# An antibody Fv against the helix and strands of Memar_1285

The binder covered a charged helix on Memar_1285, a UPF0145 protein from Methanoculleus marisnigri, along with the turn that follows the helix and the nearby N-terminal strand. All structures and binding effects described here were computed, and none is an experimental result.

Target sequence: MILTTTEEVPGYAVGEVLGVVSGNTVRAKNVGRDITAGLKSLVGGELEEYTAMLADARTEAYNRMANAARDLGADAVVNVRFATSQTMAAAAELLAYGTAVKLVPRK

Starting antibody Fv: VH: QVQLVQSGAEVKKPGASVKVSCKASGYTFTSHINHWVRQAPGQGLEWMGRITPVNSTTKYAPRLQDRVTMTRDTSTSTVYMELSSLRSEDTAVYYCAREYSNEGFYWGQGTTVTVSS VL: DVVMTQSPLSLPVTLGQPASISCKSSQSFNPPFVLIDINWFQQRPGQSPRRLIYWKKRRDSGVPDRFSGSGSGTDFTLKISRVEAEDVGVYYCMQQDYLSDTFGQGTRLEIK

Binder residues are marked HC (heavy chain) or LC (light chain), and unmarked residues belong to the target. Numbering runs sequentially along each chain and follows no antibody scheme. Each round made replacements in the incumbent, the best design so far, and was judged against it.

## The helix and its margins

Round 1 tried HC Ile33Asn in CDR-H1, where the isoleucine rested against Arg70 and Asp71. Predicted affinity was about the same, and the starting design remained the incumbent. The asparagine hydrogen-bonded to the Arg70 backbone, so a polar contact may have roughly repaid the lost packing.

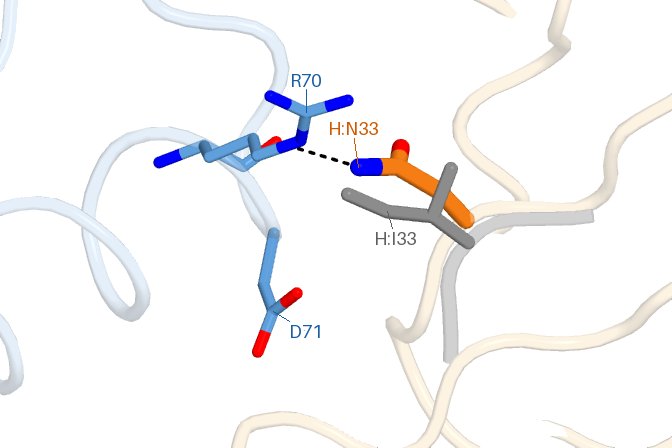
HC Ile33Asn beside Arg70 and Asp71, with the old side chain gray, the new one orange and target residues blue. The close-ups each come from a single predicted structure, whose polar contacts are dashed; the discussion ignores those that don't recur across predictions.

Round 2 made HC Asn102Glu in CDR-H3, replacing a residue that only grazed Arg64 and Asn67. The modelled interaction got far stronger, and this design became the incumbent. The glutamate lay against Arg64 and formed a salt bridge with it, while HC Ser101 rearranged its contacts with Asn67 and lost a hydrogen bond to Asp71. Extra reach and a negative charge probably suited the arginine well enough to outweigh repulsion from nearby Glu60.

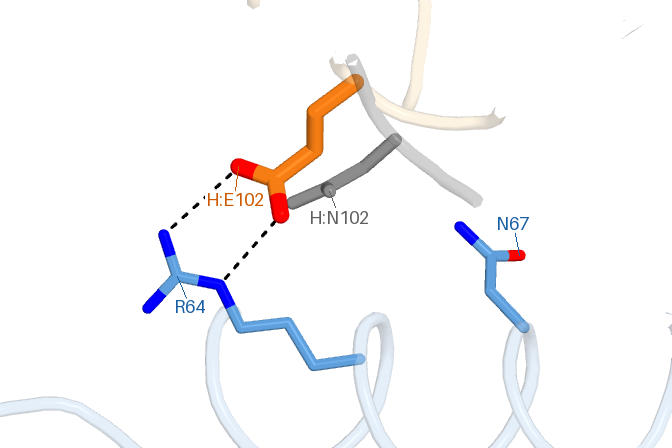
HC Asn102Glu with Arg64 and Asn67.

Round 3 combined HC His32Gly, HC Ser101Gly and LC Tyr98His. The old histidine had no steady partner, the serine hydrogen-bonded to Asn67, and the tyrosine touched Ile2 and Asp75 while hydrogen-bonding to Tyr12. The set was predicted to improve binding and was carried forward. LC His98 kept the Ile2 and Asp75 contacts without the Tyr12 bond, both glycines made only faint contact, and HC Tyr100 settled against Asp71. Removing side chains may have let the loops fit better, but no single replacement could be credited.

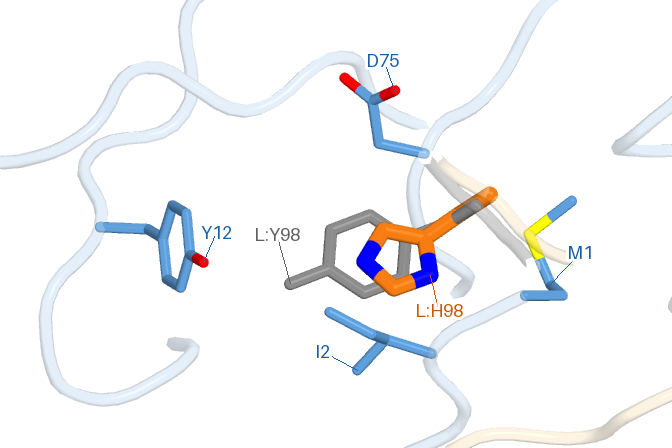
LC Tyr98His among Met1, Ile2, Tyr12 and Asp75.

## The N-terminal strand

Round 4 tested LC Phe33Tyr in CDR-L1, where the phenylalanine's backbone hydrogen-bonded to that of Leu3. With predicted affinity little changed, the incumbent stayed. Tyrosine made the same bond, as might be expected of a contact that uses no side-chain atoms.

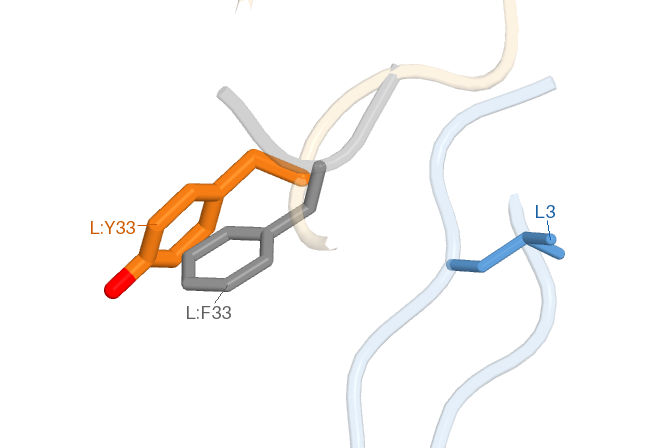
LC Phe33Tyr next to Leu3.

In round 5, LC Val34Thr replaced a valine that brushed Met1 and Ile2. The modelled interaction was about as strong as before, and the replacement was dropped. Threonine packed against Ile2 and Leu3, but its neighbours lost their backbone bonds to Leu3 and Met1. New contacts, including a bond from the LC Phe33 backbone to Tyr62, may have compensated.

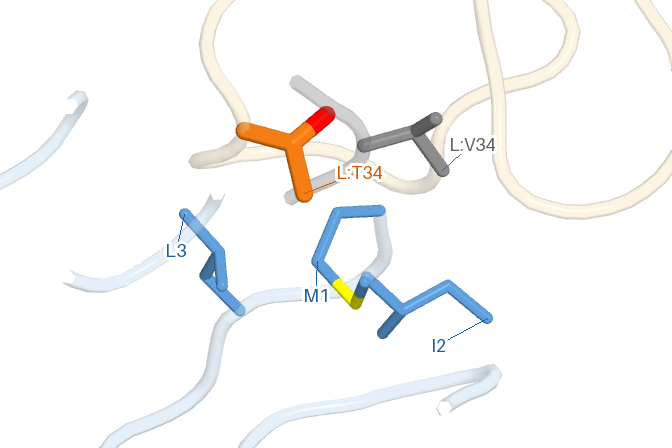
LC Val34Thr with Met1, Ile2 and Leu3.

## The helix face and the turn beyond it

Round 6 brought together HC Gly32Asn, LC Trp55His and LC Asp101Gln. The glycine scarcely reached Asp71, the tryptophan lay across Asn63, Arg64 and Asn67, and the aspartate formed a salt bridge with Arg70. Predicted affinity was far lower, so the incumbent stood. The binder could not be placed reliably, leaving its new contacts unknown. A smaller ring on the helix and a lost charge beside Arg70 were plausible causes, though neither was tested alone.

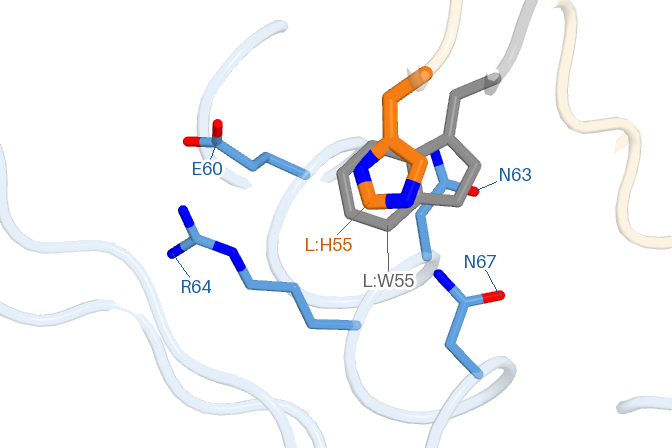
LC Trp55His with Glu60, Asn63, Arg64 and Asn67.

Round 7 made HC Gly32Lys, HC Arg50Glu, HC Thr52Arg and LC His98Met. Beforehand, the glycine skimmed Asp71, the arginine leaned on Arg70 despite their like charges, the threonine touched Leu72 and Gly73, and the histidine met Ile2 and Asp75. The modelled interface deteriorated sharply, and the set was rejected.

HC Lys32 gained a salt bridge to Asp71 and LC Met98 touched Met1 and Ile2, but HC Glu50 found no steady partner. HC Arg52 bonded to the Arg70 backbone while bringing positive charge close to that residue, and HC Thr57 lost its hold on Gly73 and Lys102. Disruption of CDR-H2 at the turn may have outweighed the new salt bridge.

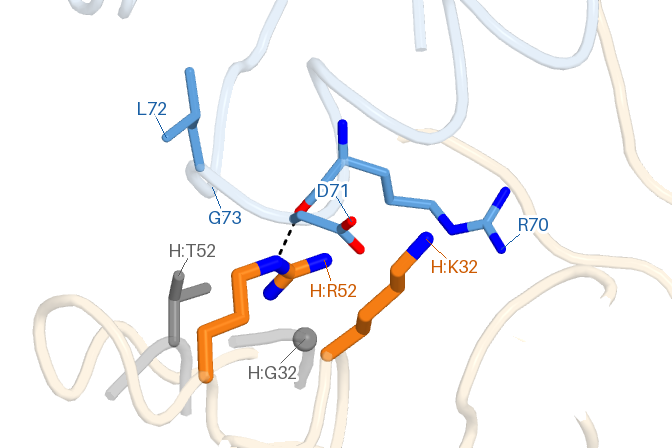
HC Thr52Arg and HC Gly32Lys around Arg70, Asp71, Leu72 and Gly73.

Round 8 introduced HC Ile33Val, HC Thr57Ile, LC Arg58Lys and LC Gln96Leu. The old isoleucine and glutamine both touched Arg70, the threonine sat against Gly73 and hydrogen-bonded to Lys102, and the arginine paired with Glu60 while lying near Arg64. Predicted affinity was slightly higher, and all four entered the incumbent.

HC Val33 and LC Leu96 still touched Arg70. HC Ile57 gave up the hydrogen bond but added Leu18 to its packing partners, and LC Lys58 kept the Glu60 bridge without the close approach to Arg64. More nonpolar contact or less repulsion could explain the small shared gain.

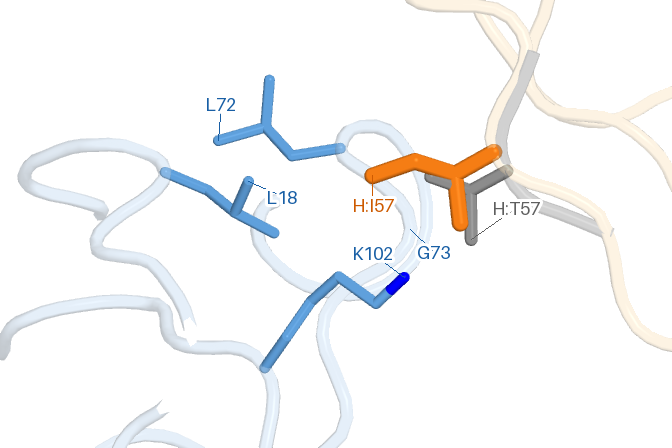
HC Thr57Ile among Leu18, Leu72, Gly73 and Lys102.

## The turn and the strand on either side of Arg70

Round 9 tried HC Gly32His, HC Thr52Ala, LC Val34Thr and LC Leu35Val. The glycine grazed Asp71, the threonine met Leu72 and Gly73, and the valine brushed Met1 and Ile2. The leucine bonded to Met1 through its backbone and touched Leu3 and Asn63. No clear change in binding was predicted, and none was kept. HC His32 hydrogen-bonded to Asp71 and LC Val35 preserved the backbone bond, but HC Ala52 hardly reached the turn and some packing on Arg70 disappeared. Gains and losses may have cancelled.

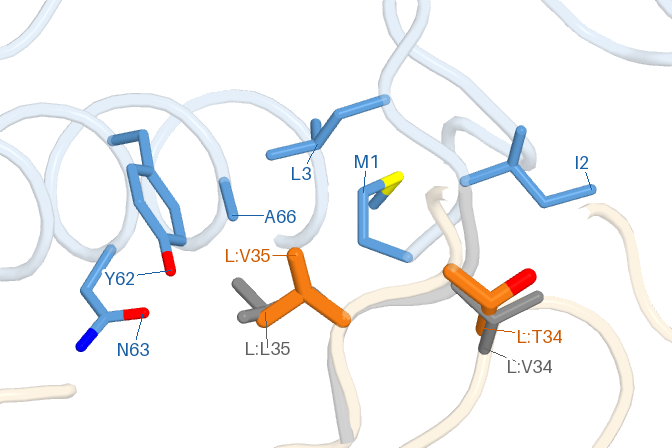
LC Leu35Val and LC Val34Thr with Met1, Ile2, Leu3, Tyr62, Asn63 and Ala66.

Round 10 combined HC Thr52Trp, LC Trp55Leu, LC Leu96Trp and LC Asp97Glu. The threonine sat on the turn, the tryptophan covered Asn63, Arg64 and Asn67, the leucine touched Arg70, and the aspartate lay at the fringe of Met1 and Arg70. The set was predicted to impair binding severely and was discarded. No dependable pose emerged to explain why. Two new bulky rings might have crowded the interface, and LC Trp55 had been removed, as in round 6.

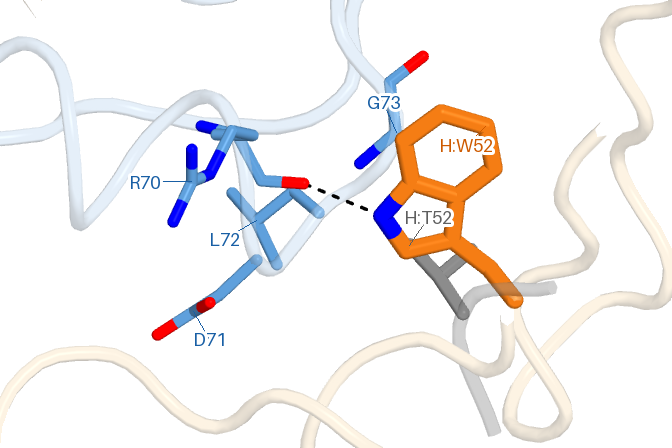
HC Thr52Trp with Arg70, Asp71, Leu72 and Gly73.

Round 11 made LC Val34Leu, lengthening a side chain in light contact with Met1 and Ile2. Predicted affinity held level, and the valine was retained. Leucine packed against Ile2 while LC Leu35 lost touch with Asn63, which suggested that contact had mostly been redistributed.

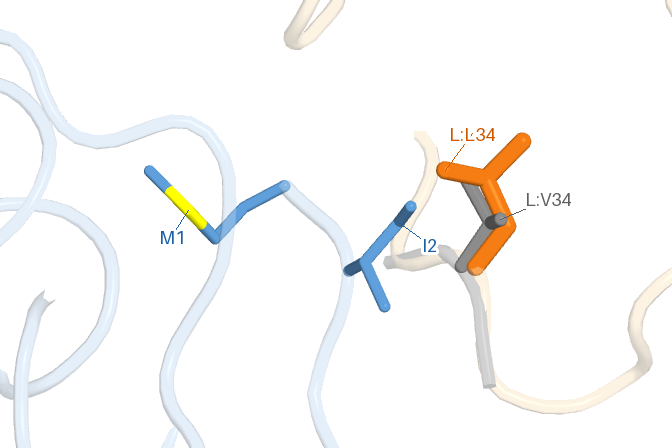
LC Val34Leu beside Met1 and Ile2.

In round 12 the replacements were HC Val33Pro, HC Thr52Ala and LC Ser100Glu. The valine touched Arg70, the threonine touched Leu72 and Gly73, and the serine had no regular partner. The modelled interface neither improved nor deteriorated appreciably, leaving the incumbent in place. Proline and alanine made only glancing contacts, the glutamate found no partner, and LC Leu35 lost its bond to Met1. A backbone bond from HC Gly32 to Asp71 and packing of HC Val54 against Leu72 may have made up the difference.

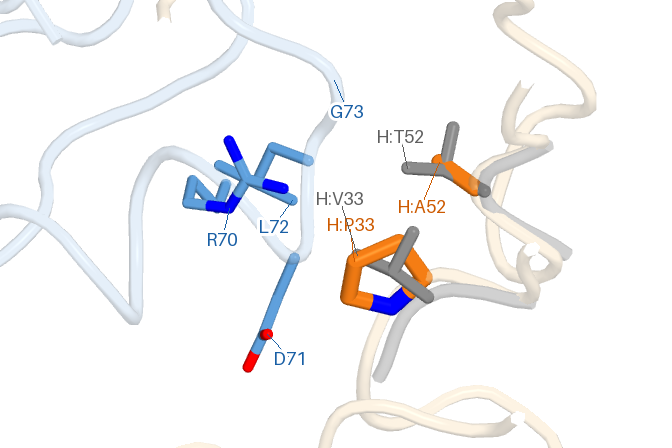
HC Thr52Ala and HC Val33Pro near Arg70, Asp71, Leu72 and Gly73.

Round 13 joined HC Thr52Ala to LC Phe33Tyr and LC Leu35Tyr. The threonine rested on the turn, while the phenylalanine and leucine made backbone bonds to Leu3 and Met1 respectively. Predicted affinity was much the same, and the set was not adopted. Both backbone bonds survived. LC Tyr33 added packing with Ile2, Val9 and Pro10, and LC Tyr35 reached Tyr62 and hydrogen-bonded to Asn63, whereas the alanine drew back from the turn. The strand region apparently had room for larger rings, though more contacts brought no net gain.

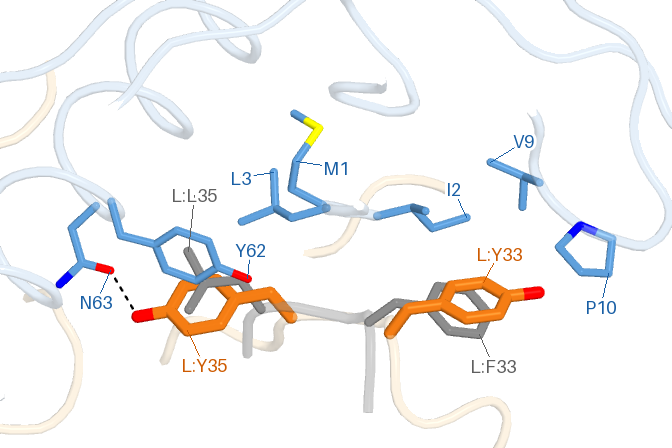
LC Leu35Tyr and LC Phe33Tyr with Met1, Ile2, Leu3, Val9, Pro10, Tyr62 and Asn63.

Round 14 applied LC Phe33Tyr alone to the current incumbent, again at the backbone link to Leu3. The modelled interaction hardly changed in strength, so phenylalanine stayed. Tyrosine kept the link and touched Ile2, while LC Leu35 lost contact with Asn63. As in round 4, the added hydroxyl seemed to offer little.

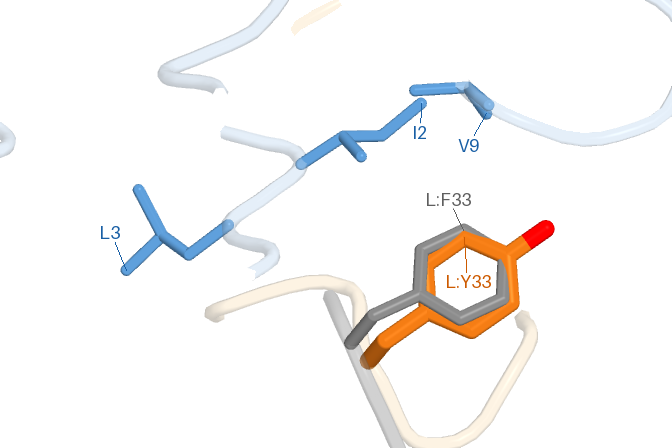
LC Phe33Tyr beside Ile2, Leu3 and Val9.

## The helix arginines and the Tyr62 flank

Round 15 made HC Thr52Arg, HC Glu102Trp, LC Phe33Val and LC Leu96Lys. The outgoing residues supplied, in that order, packing at the turn, the Arg64 salt bridge, the Leu3 backbone bond and packing against Arg70. The modelled interaction got much weaker, and the incumbent was kept. The pose was too uncertain for contacts to be read. Charge offered a possible explanation, since the set removed an acidic partner of Arg64 and added positive side chains near Arg70.

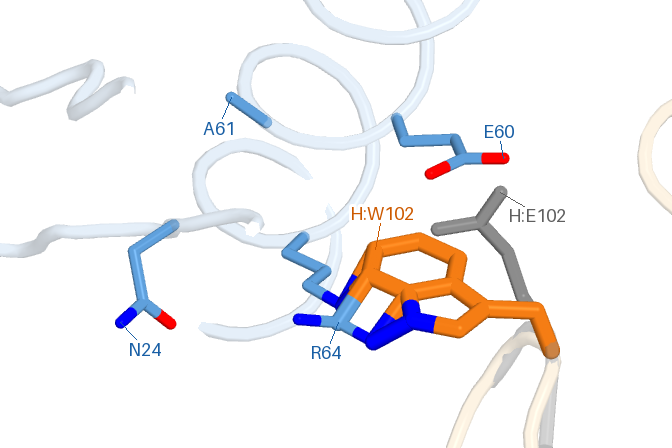
HC Glu102Trp with Asn24, Glu60, Ala61 and Arg64, the old binder laid onto the new pose.

Round 16 tested HC Pro53Leu, HC Tyr100Gln, LC Phe33Tyr and LC Val34Thr. The proline had no steady contact, the tyrosine leaned on Asp71, the phenylalanine bonded to Leu3, and the valine skimmed Met1 and Ile2. Binding was predicted to stay about the same, and nothing was carried forward. Neither new HC residue held the target steadily. CDR-L1 exchanged its backbone bonds to the strand for bonds to Tyr62, and LC Tyr33 also touched Phe82 and hydrogen-bonded to the target's Arg58. The loop appeared to have a second, comparable way of sitting.

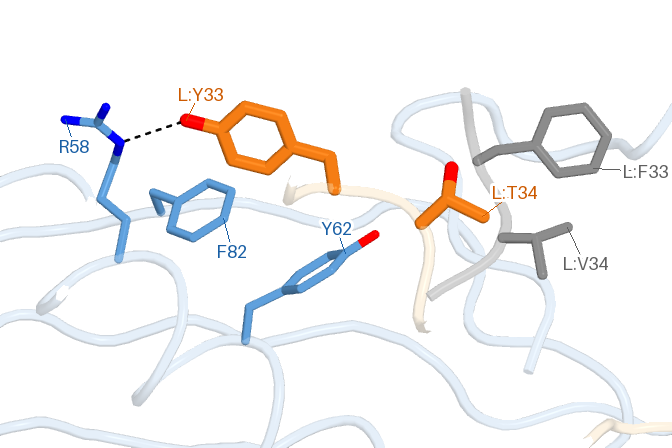
LC Phe33Tyr and LC Val34Thr with the target's Arg58, Tyr62 and Phe82, the old binder laid onto the new pose.

Round 17 isolated LC Leu35Val, where leucine bonded to the Met1 backbone and touched Leu3 and Asn63. Predicted affinity was essentially unchanged, and leucine remained. Valine kept the bond and the Leu3 contact and met Tyr62 in place of Asn63, apparently an even exchange.

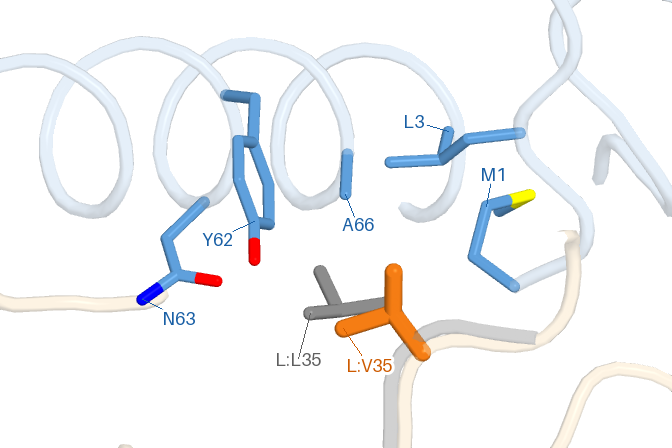
LC Leu35Val among Met1, Leu3, Tyr62, Asn63 and Ala66.

Round 18 made LC Leu96Gln, restoring the starting residue where leucine lay against Arg70. The modelled interaction was of similar strength, and the incumbent stood. Glutamine also packed against Arg70, which suggested that the leucine was not essential to the slight gain of round 8.

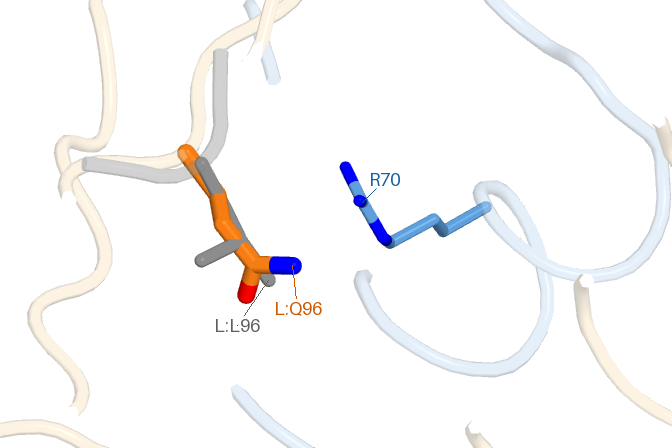
LC Leu96Gln next to Arg70.

## The whole interface

The best design was the incumbent from round 8, with far higher predicted affinity than the start and a confidently modelled interface. It carried HC His32Gly, HC Ile33Val, HC Thr57Ile, HC Ser101Gly, HC Asn102Glu, LC Arg58Lys, LC Gln96Leu and LC Tyr98His.

Final sequences: VH: QVQLVQSGAEVKKPGASVKVSCKASGYTFTSGVNHWVRQAPGQGLEWMGRITPVNSITKYAPRLQDRVTMTRDTSTSTVYMELSSLRSEDTAVYYCAREYGEEGFYWGQGTTVTVSS VL: DVVMTQSPLSLPVTLGQPASISCKSSQSFNPPFVLIDINWFQQRPGQSPRRLIYWKKKRDSGVPDRFSGSGSGTDFTLKISRVEAEDVGVYYCMQLDHLSDTFGQGTRLEIK

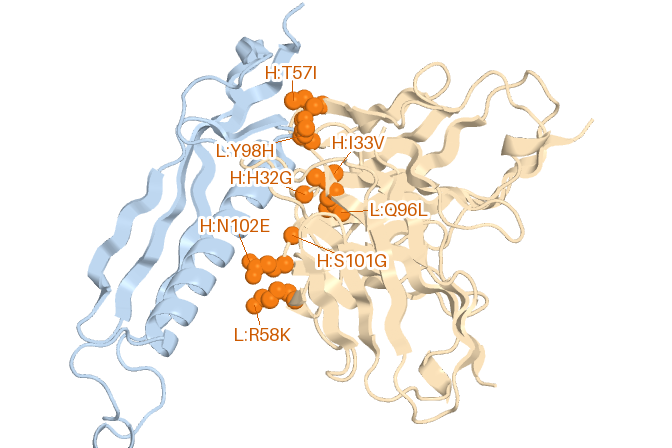
The final complex, with the target pale blue, the binder pale orange and side chains that differ from the start as orange spheres.

The predictions favored acidic partners for the helix arginines. Glutamate at HC 102, facing Arg64, had the clearest support, as the only replacement to give a large gain alone. HC Glu99 and LC Asp101 paired with Arg70, while LC Lys58 and HC Lys59 answered Glu60 and Asp75, though these pairs were never tested singly.

The favored design also kept a broad aromatic ring at LC 55 across the helix, a small residue at HC 52 by the turn and a nonpolar one at HC 57 toward Leu18. Glycines at HC 32 and HC 101 and histidine at LC 98 helped as a group. CDR-L1 held the N-terminal strand through backbone bonds at LC 33 and LC 35, and varying its side chains brought no clear gain.

The predictions disfavored combinations that removed LC Trp55, took acidic partners away from Arg64 or Arg70, or put very bulky or positive side chains at HC 52 or LC 96. Each of those changes came with others, so its individual cost remained uncertain.